# Substitutions in a minibinder against 8-oxo-dGTP diphosphatase

Our target was 8-oxo-dGTP diphosphatase from Pseudomonadota.

Target sequence: MSEAFCGAKAALFYQDRLLVYLRDDKAGLPFAACWDFPGGGREGQESPFACLQRETREEFGILLQPAQIIWQRSYPSWHQPGRLSFFMVGQLNAKQAQAIRFGEEGQCWDWMSAADYLAQPAAVPYLQQRLQDYLQSPAAARASAVLGR

Starting minibinder sequence: MKKKKLTKEERLKRFKKYYPYHKKEMEEILAFAKANPEYYKANRAMFKKMVLLVLKAFIKYVNE

In silico complex, binder last:
Amino acid sequence: MSEAFCGAKAALFYQDRLLVYLRDDKAGLPFAACWDFPGGGREGQESPFACLQRETREEFGILLQPAQIIWQRSYPSWHQPGRLSFFMVGQLNAKQAQAIRFGEEGQCWDWMSAADYLAQPAAVPYLQQRLQDYLQSPAAARASAVLGR
Amino acid sequence: MKKKKLTKEERLKRFKKYYPYHKKEMEEILAFAKANPEYYKANRAMFKKMVLLVLKAFIKYVNE
């Protein structure tokens, strides 16, 4: 039970590209008009994966499986002091990538390479840092070696 | 292509409306840095980007 956890976000790769969406351009909205990753706030007593699964289904119409998550780390929450936010990295299959159906929250979605996201001035800065943490990890090296085969 | 200019009164109204949100965001960034000093030290560039993003958004919504 993750009692101190308040939300989950994920870098979801299809091949070498991340699933990203552009947040609404709405005054008063945190990170308005920034490129964001799938995920959101905890509802009820969800586990971190269940939270990510629900948000990804709502936002993109795809159903994640636990085995698709290859890396995760908790971080201090930016909005709820004393609580944790989880950041996960996962791999989508071709069927999921072809089945994306963007919901009503956000302006649009796109595929973006990791390098492009890290260089994007309108990306959420703490998500850029979390992505960099993954890219410097052994899990990222293993994933890259598998694709290079 | 041509944006409607806001009056001084309209900009003041937007300033009053949005200032509390952006003030709260700045306070959260500061509180996060104070509560996580080693994380802040290791990630100063990211914190600078966070601050600039909040300020740019505030300026945009007051004036546009």
């Amino acid at each position: 039970m993750s009692e101190a956890f308040c939300g989950a976000k994920a870098a979801l790769f299809y091949q070498d590209r991340l699933l990203v969406y552009l947040r609404d351009d709405k005054a008063g909205l945190p990170f308005a008009a920034c490129w964001d990753f799938p995920g959101g706030g905890r509802e009820g007593q969800e586990s971190p994966f269940a939270c990510l699964q629900r948000e990804t289904r709502e936002e993109f119409g795809i159903l994640l499986q636990p085995a698709q998550i290859i890396w995760q780390r908790s971080y201090p929450s930016w909005h709820q002091p004393g609580r944790l936010s989880f950041f996960m990295v996962g791999q989508l299959n071709a069927k999921q990538a072809q089945a994306i159906r963007f919901g009503e929250e956000g302006q649009c979605w796109d595929w973006m390479s990791a390098a492009d996201y890290l260089a994007q001035p309108a990306a959420v800065p703490y998500l850029q840092q979390r992505l960099q943490d993954y890219l410097q990890s052994p899990a990222a090296a293993r994933a890259s070696a598998v694709l290079g085969r | 292509m041509k944006k409607k200019k806001l009056t001084k009164e309209e900009r003041l109204k937007r300033f009053k409306k949005y200032y509390p949100y952006h003030k709260k965001e700045m306070e959260e960034i500061l509180a996060f840095a104070k509560a996580n000093p080693e994380y802040y030290k290791a990630n100063r560039a990211m914190f600078k980007k966070m601050v600039l993003l909040v300020l740019k958004a505030f300026i945009k919504y007051v004036n546009e």

Every structure and change in binding here came from a computer's prediction of each variant's interface, and none was measured.

## Trial 1: E to N at position 28, Y to A at position 61

On the binder's first helix, E28 hydrogen-bonded to target H79. On its second, Y61 hydrogen-bonded to target D25 and lay against K26 and A27. What happened to predicted binding was that it stayed about level, so we kept the start as our working design. Both new side chains only grazed the target, suggesting that the old hydrogen bonds contributed little.

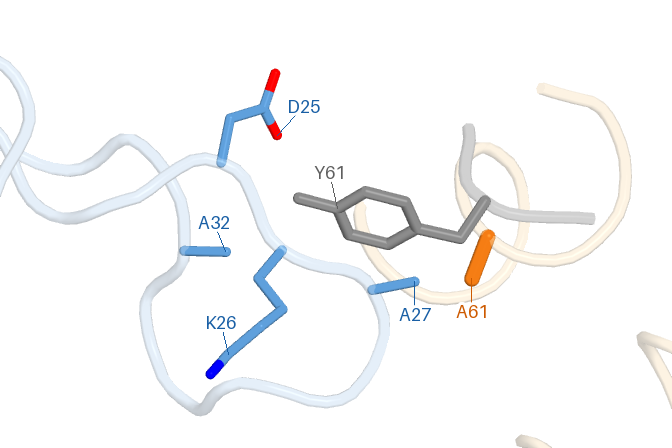
Y to A at position 61 near target D25, K26 and A27, with the old side chain gray, the new orange and the target's residues blue. Dashes in these pictures mark polar contacts in a single prediction; the text follows the consensus of the predictions, so the two can differ.

## Trial 2: M to A at position 50, Y to R at position 61

On the second helix, binder M50 touched target F31, W78, P125 and Y126, while binder Y61 bonded to target D25. The flag here was a predicted affinity gain, and this became the working design.

Binder A50 kept only target F31 and W78, and binder R61 formed a salt bridge with target D25. Binder Y21, E25 and Y39 picked up target A27, the F31 backbone and P76, respectively. Charge pairing and reduced bulk may have seated the helices better, though we couldn't separate their effects.

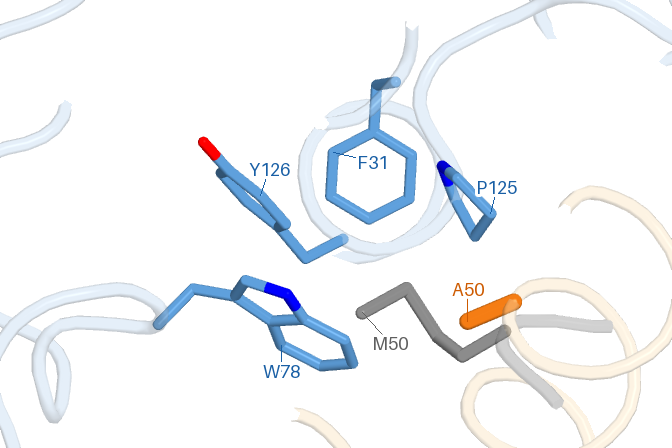
M to A at position 50, beside target F31, W78, P125 and Y126.

## Trial 3: N to I at position 43, F to Y at position 47

Earlier on that helix, binder N43 brushed target Q129, and binder F47 rested on target W78. Versus the working design, this variant was predicted to bind far more weakly. It had no reliable placement, so contacts couldn't tell us why.

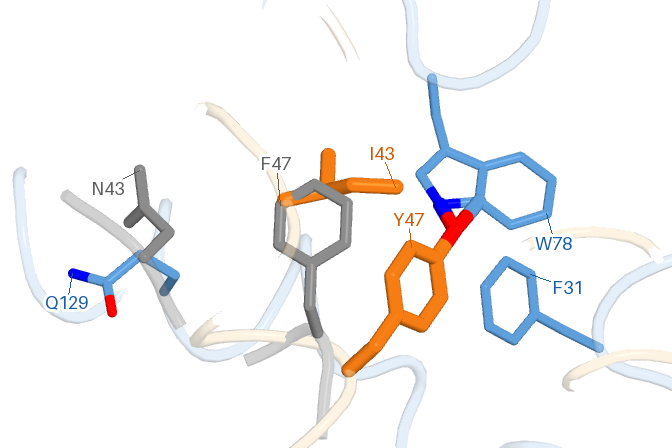
F to Y at position 47 and N to I at position 43, near target F31, W78 and Q129.

## Trial 4: M to F at position 46, R to Y at position 61

Binder M46 nestled against target W78, P125 and Y126, and binder R61 held the salt bridge. What happened to modelled binding was that it fell sharply. No dependable arrangement emerged. Besides the lost charge, a rigid ring may have fitted poorly where flexible methionine had sat.

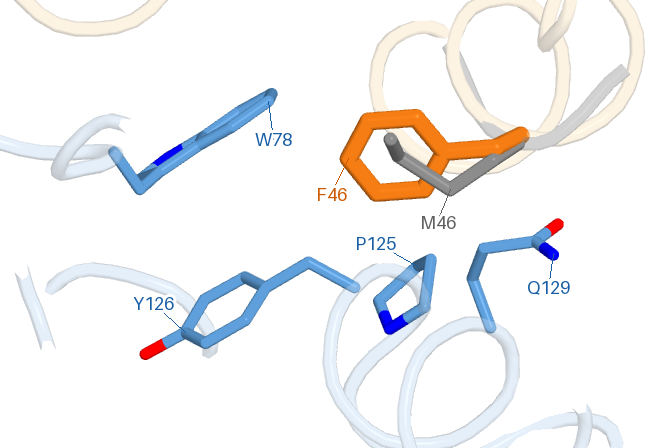
M to F at position 46, among target W78, P125 and Y126.

## Trial 5: Y to E at position 39, L to S at position 53

From the second helix, binder Y39 leaned on target P76, and binder L53 covered target F31, C34 and P125. This pair drew a flag for a large predicted affinity loss. The complex was uncertain, but small or charged side chains plausibly served those nonpolar patches badly.

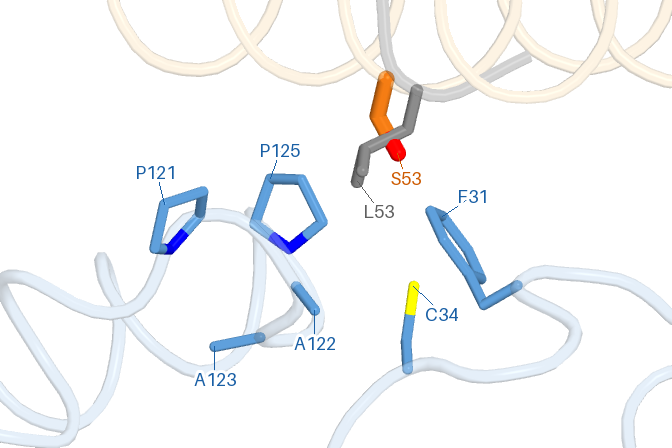
L to S at position 53, facing target F31, C34 and P125.

## Trial 6: F to R at position 47, R to M at position 61

Recall that binder F47 met target W78, and binder R61 paired with target D25. Against the working design, this was probably a much weaker binder, with no convincing modelled fit. Perhaps it suffered from adding charge at a hydrophobic contact while removing it beside an aspartate.

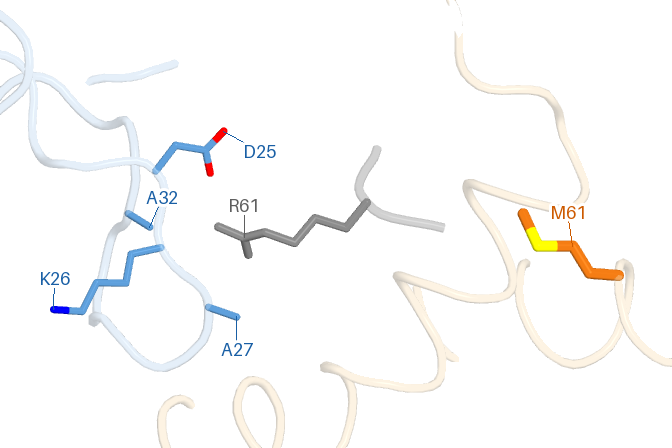
R to M at position 61, overlaid on the earlier pose near target D25 and A27.

## Trial 7: M to L at position 46, R to H at position 61

We came back to binder M46, against target W78, P125 and Y126, and to the bridging arginine. What predicted binding did was drop steeply. Yet binder L46 kept the same neighbors, and binder H61 still hydrogen-bonded to target D25. Losing the charge pair may have mattered, as may leucine's branched shape.

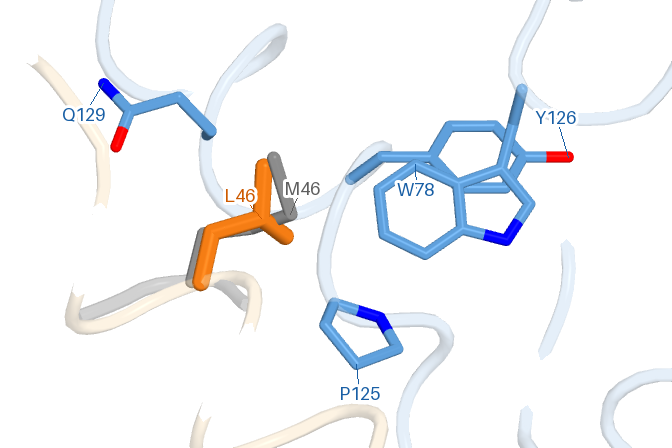
M to L at position 46, against target W78, P125 and Y126.

## Trial 8: A to M at position 50, R to Q at position 61

Binder A50 touched target F31 and W78, and binder R61 reached target D25 and A27. The flag was a large loss of computed affinity. Methionine regained target P125 and Y126, but the salt bridge vanished, along with the contacts that binder Y21, E25 and Y39 had gained in trial 2. That reversal suggested that these positions influenced how the whole binder sat.

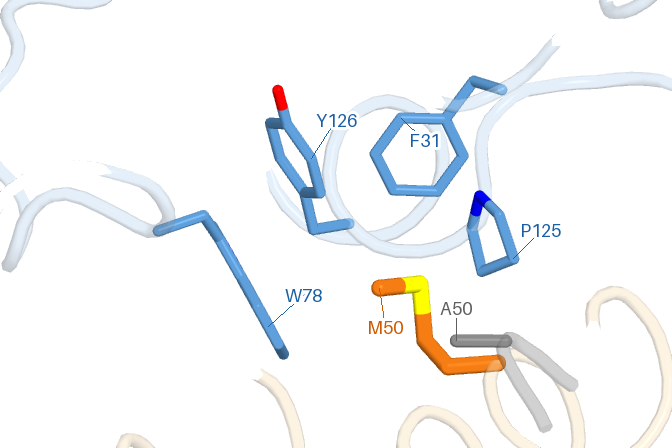
A to M at position 50, beside target F31, W78, P125 and Y126.

## Trial 9: Y to E at position 21, R to S at position 61

These binder residues shared a target loop, with first-helix Y21 on its A27 and G28, and R61 on its D25 and A27. Versus the working design, the variant was expected to be much the weaker binder. Glutamate kept only target G28, and serine scarcely reached A27. New contacts elsewhere apparently couldn't offset a looser hold on this loop.

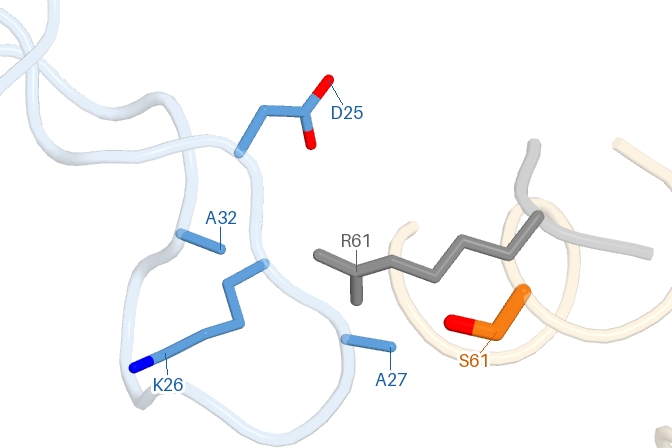
R to S at position 61, near target D25, K26 and A27.

## Trial 10: F to I at position 32, N to E at position 43

On the first helix, binder F32 spanned target P76, S77 and W78, while binder N43 skimmed target Q129. What happened to computed binding was that it plunged. Without a trustworthy structure, the cause remained open.

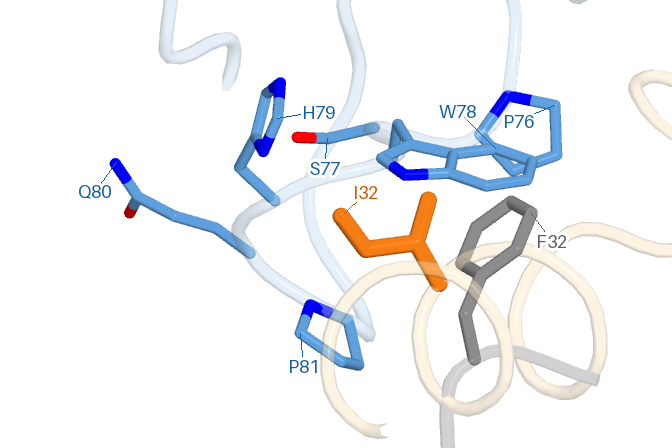
F to I at position 32, overlaid on the earlier pose near target P76, S77 and W78.

## Trial 11: N to L at position 36, R to A at position 61

N36, in the binder's connecting loop, lightly touched target P76, and binder R61 bridged to target D25. We had a flag for a predicted affinity loss. Leucine settled onto target P76, but alanine couldn't reach D25, so the added packing seemingly failed to replace the salt bridge.

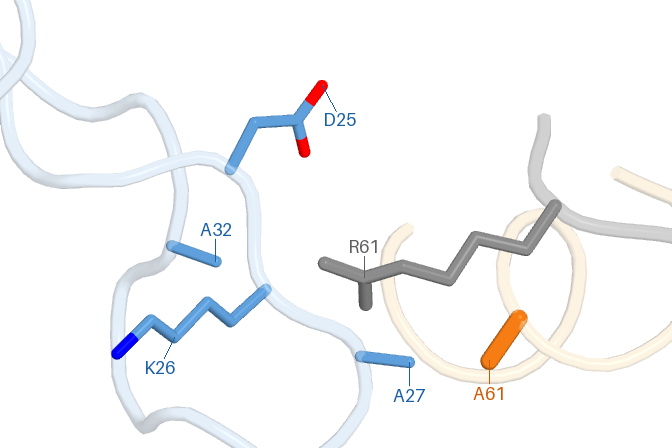
R to A at position 61, near target D25, K26 and A27.

## Trial 12: I to V at position 29, Y to D at position 39

Binder I29, on the first helix, met target W78, and binder Y39 met target P76. Next to the working design, this was modelled as a far weaker binder. Neither replacement held a steady contact, and the binder shifted, perhaps because the shorter side chains no longer braced it.

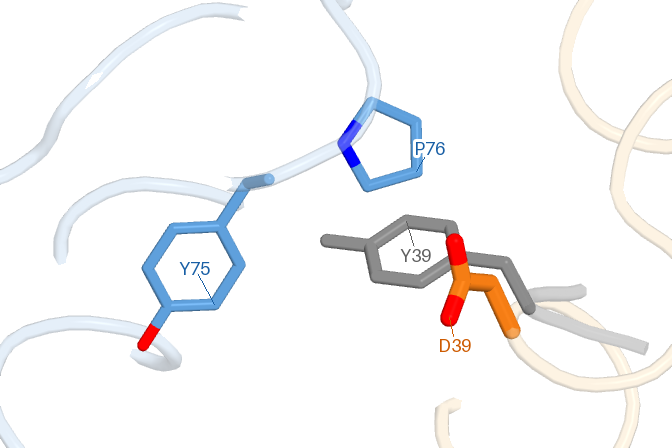
Y to D at position 39, beside target Y75 and P76.

## Trial 13: F to T at position 32, K to E at position 49

Binder F32 lay along target P76 through W78, and binder K49, on the second helix, lay against target P125. What predicted binding did here was fall a long way. No placement was reliable, so lost nonpolar packing was only a possible explanation.

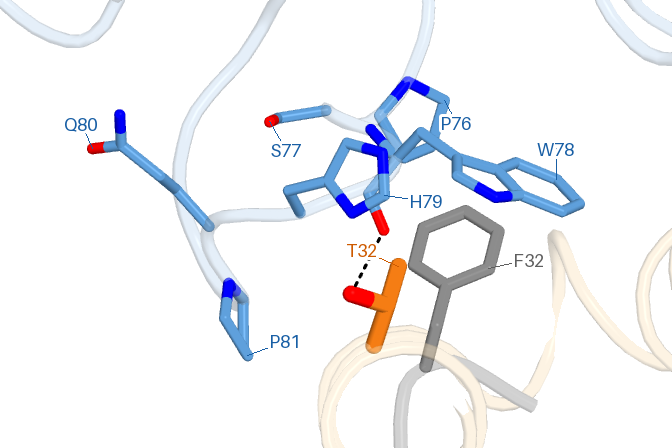
F to T at position 32, near target P76, S77 and W78.

## Trial 14: F to W at position 32, R to I at position 61

Here the binder changed at two target loops, since its F32 touched target P76 through W78 and its R61 held target D25. The flag was a severe loss of predicted affinity. The geometry was unresolved, though crowding by tryptophan and the missing charge were both candidates.

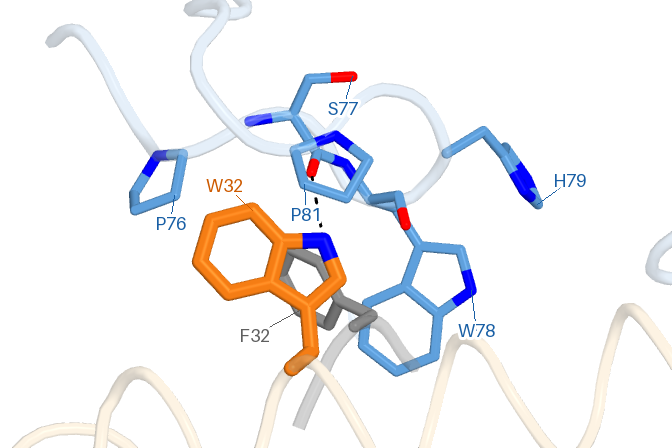
F to W at position 32, near target P76, W78 and P81.

## Trial 15: Y to M at position 39, K to M at position 49

Binder Y39 and K49 each rested on a target proline, P76 and P125 respectively. Versus the working design, the prediction was a far weaker binder, with no settled position on the target. Hydrophobic character alone apparently wasn't enough at one or both sites.

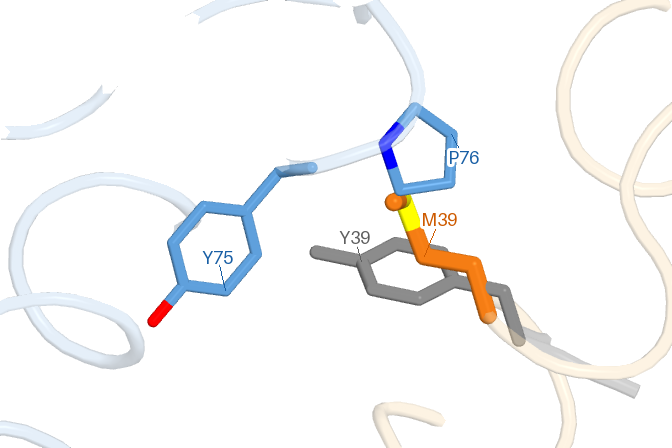
Y to M at position 39, overlaid on the earlier pose beside target Y75 and P76.

## Trial 16: Y to W at position 21, I to L at position 29

Binder Y21 covered target A27 and G28, and binder I29 touched target W78. What happened to modelled binding was that it went down. Tryptophan added target K26 and A32, but leucine hardly reached W78, and binder E25 lost its backbone hydrogen bond. Broader contact in one place may have cost the fit elsewhere.

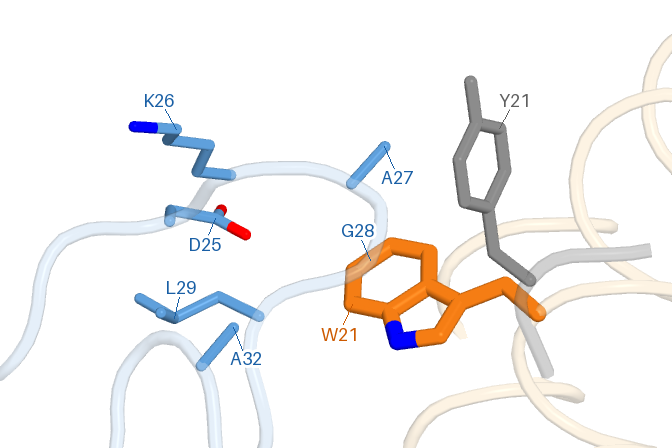
Y to W at position 21, against target K26, A27, G28 and A32.

## Trial 17: E to N at position 28, F to V at position 32

In the working design, still that of trial 2, binder E28 had no steady partner, and binder F32 spanned target P76 through W78. The flag was a predicted affinity gain, and both substitutions were carried forward.

Binder N28 hydrogen-bonded to the backbone of target W78, binder V32 met target W78 and P81, and binder A31 and A35 also reached that proline. The helix may have nestled closer to this loop. Still, N28 had appeared in a neutral pair, and other small residues at position 32 in losing pairs, so neither substitution earned the credit alone.

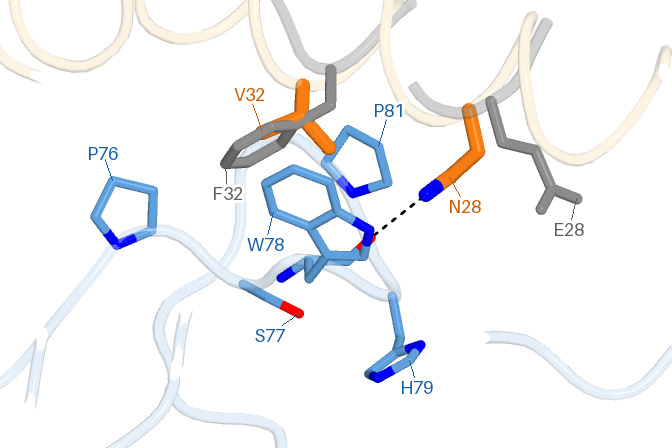
F to V at position 32 and E to N at position 28, near target W78, H79 and P81.

## Trial 18: I to N at position 29, R to E at position 61

Binder I29 still touched target W78, and binder R61 still paired with target D25. Versus the new working design, this variant was predicted to be the weaker binder. Asparagine kept target W78, but binder N28 and V32 lost their hold on it. Glutamate gave up the salt bridge and hydrogen-bonded to the backbone of target G28, plausibly repelled by D25.

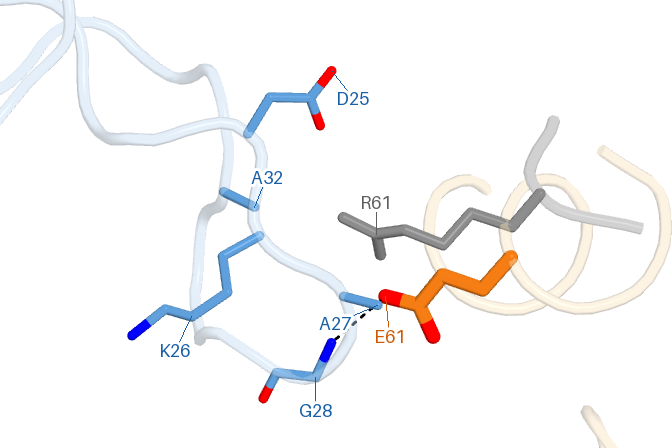
R to E at position 61, near target D25, A27 and G28.

## What this target wants from a binder

The best design came from trial 17 and was predicted to bind far better than the start. It carried E to N at position 28, F to V at position 32, M to A at position 50 and Y to R at position 61.

Final sequence: MKKKKLTKEERLKRFKKYYPYHKKEMENILAVAKANPEYYKANRAMFKKAVLLVLKAFIKRVNE

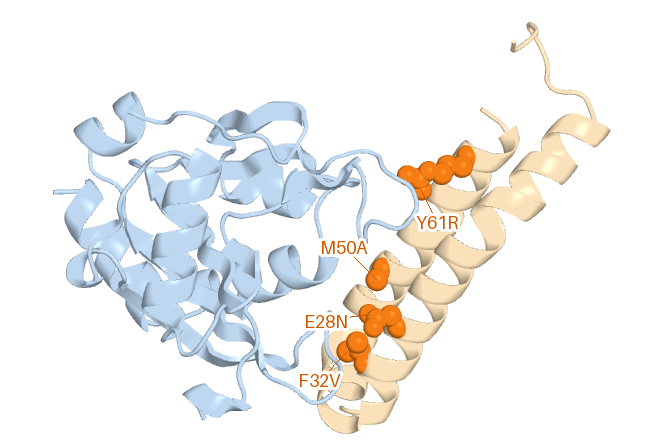
The final complex, with the target pale blue, the binder pale orange and side chains that differ from the start as orange spheres.

So what did the predictions favor? They favored nonpolar side chains around target W78, supplied by binder I29, V32, M46, F47 and a small A50, with binder N28 bonding to its backbone. They favored covering the target's prolines: P76 with binder Y39, P81 with binder A31, V32 and A35, and P125 with binder M46, K49 and L53. At the target's D25 loop, they favored the binder's Y21 for packing and R61 for charge pairing.

They disfavored every variant that gave up that arginine, as well as those that put charge at binder positions 21, 39 or 47, or reshaped I29 or M46 even modestly. Because substitutions always came in pairs, take these as predicted preferences for combinations of side chains.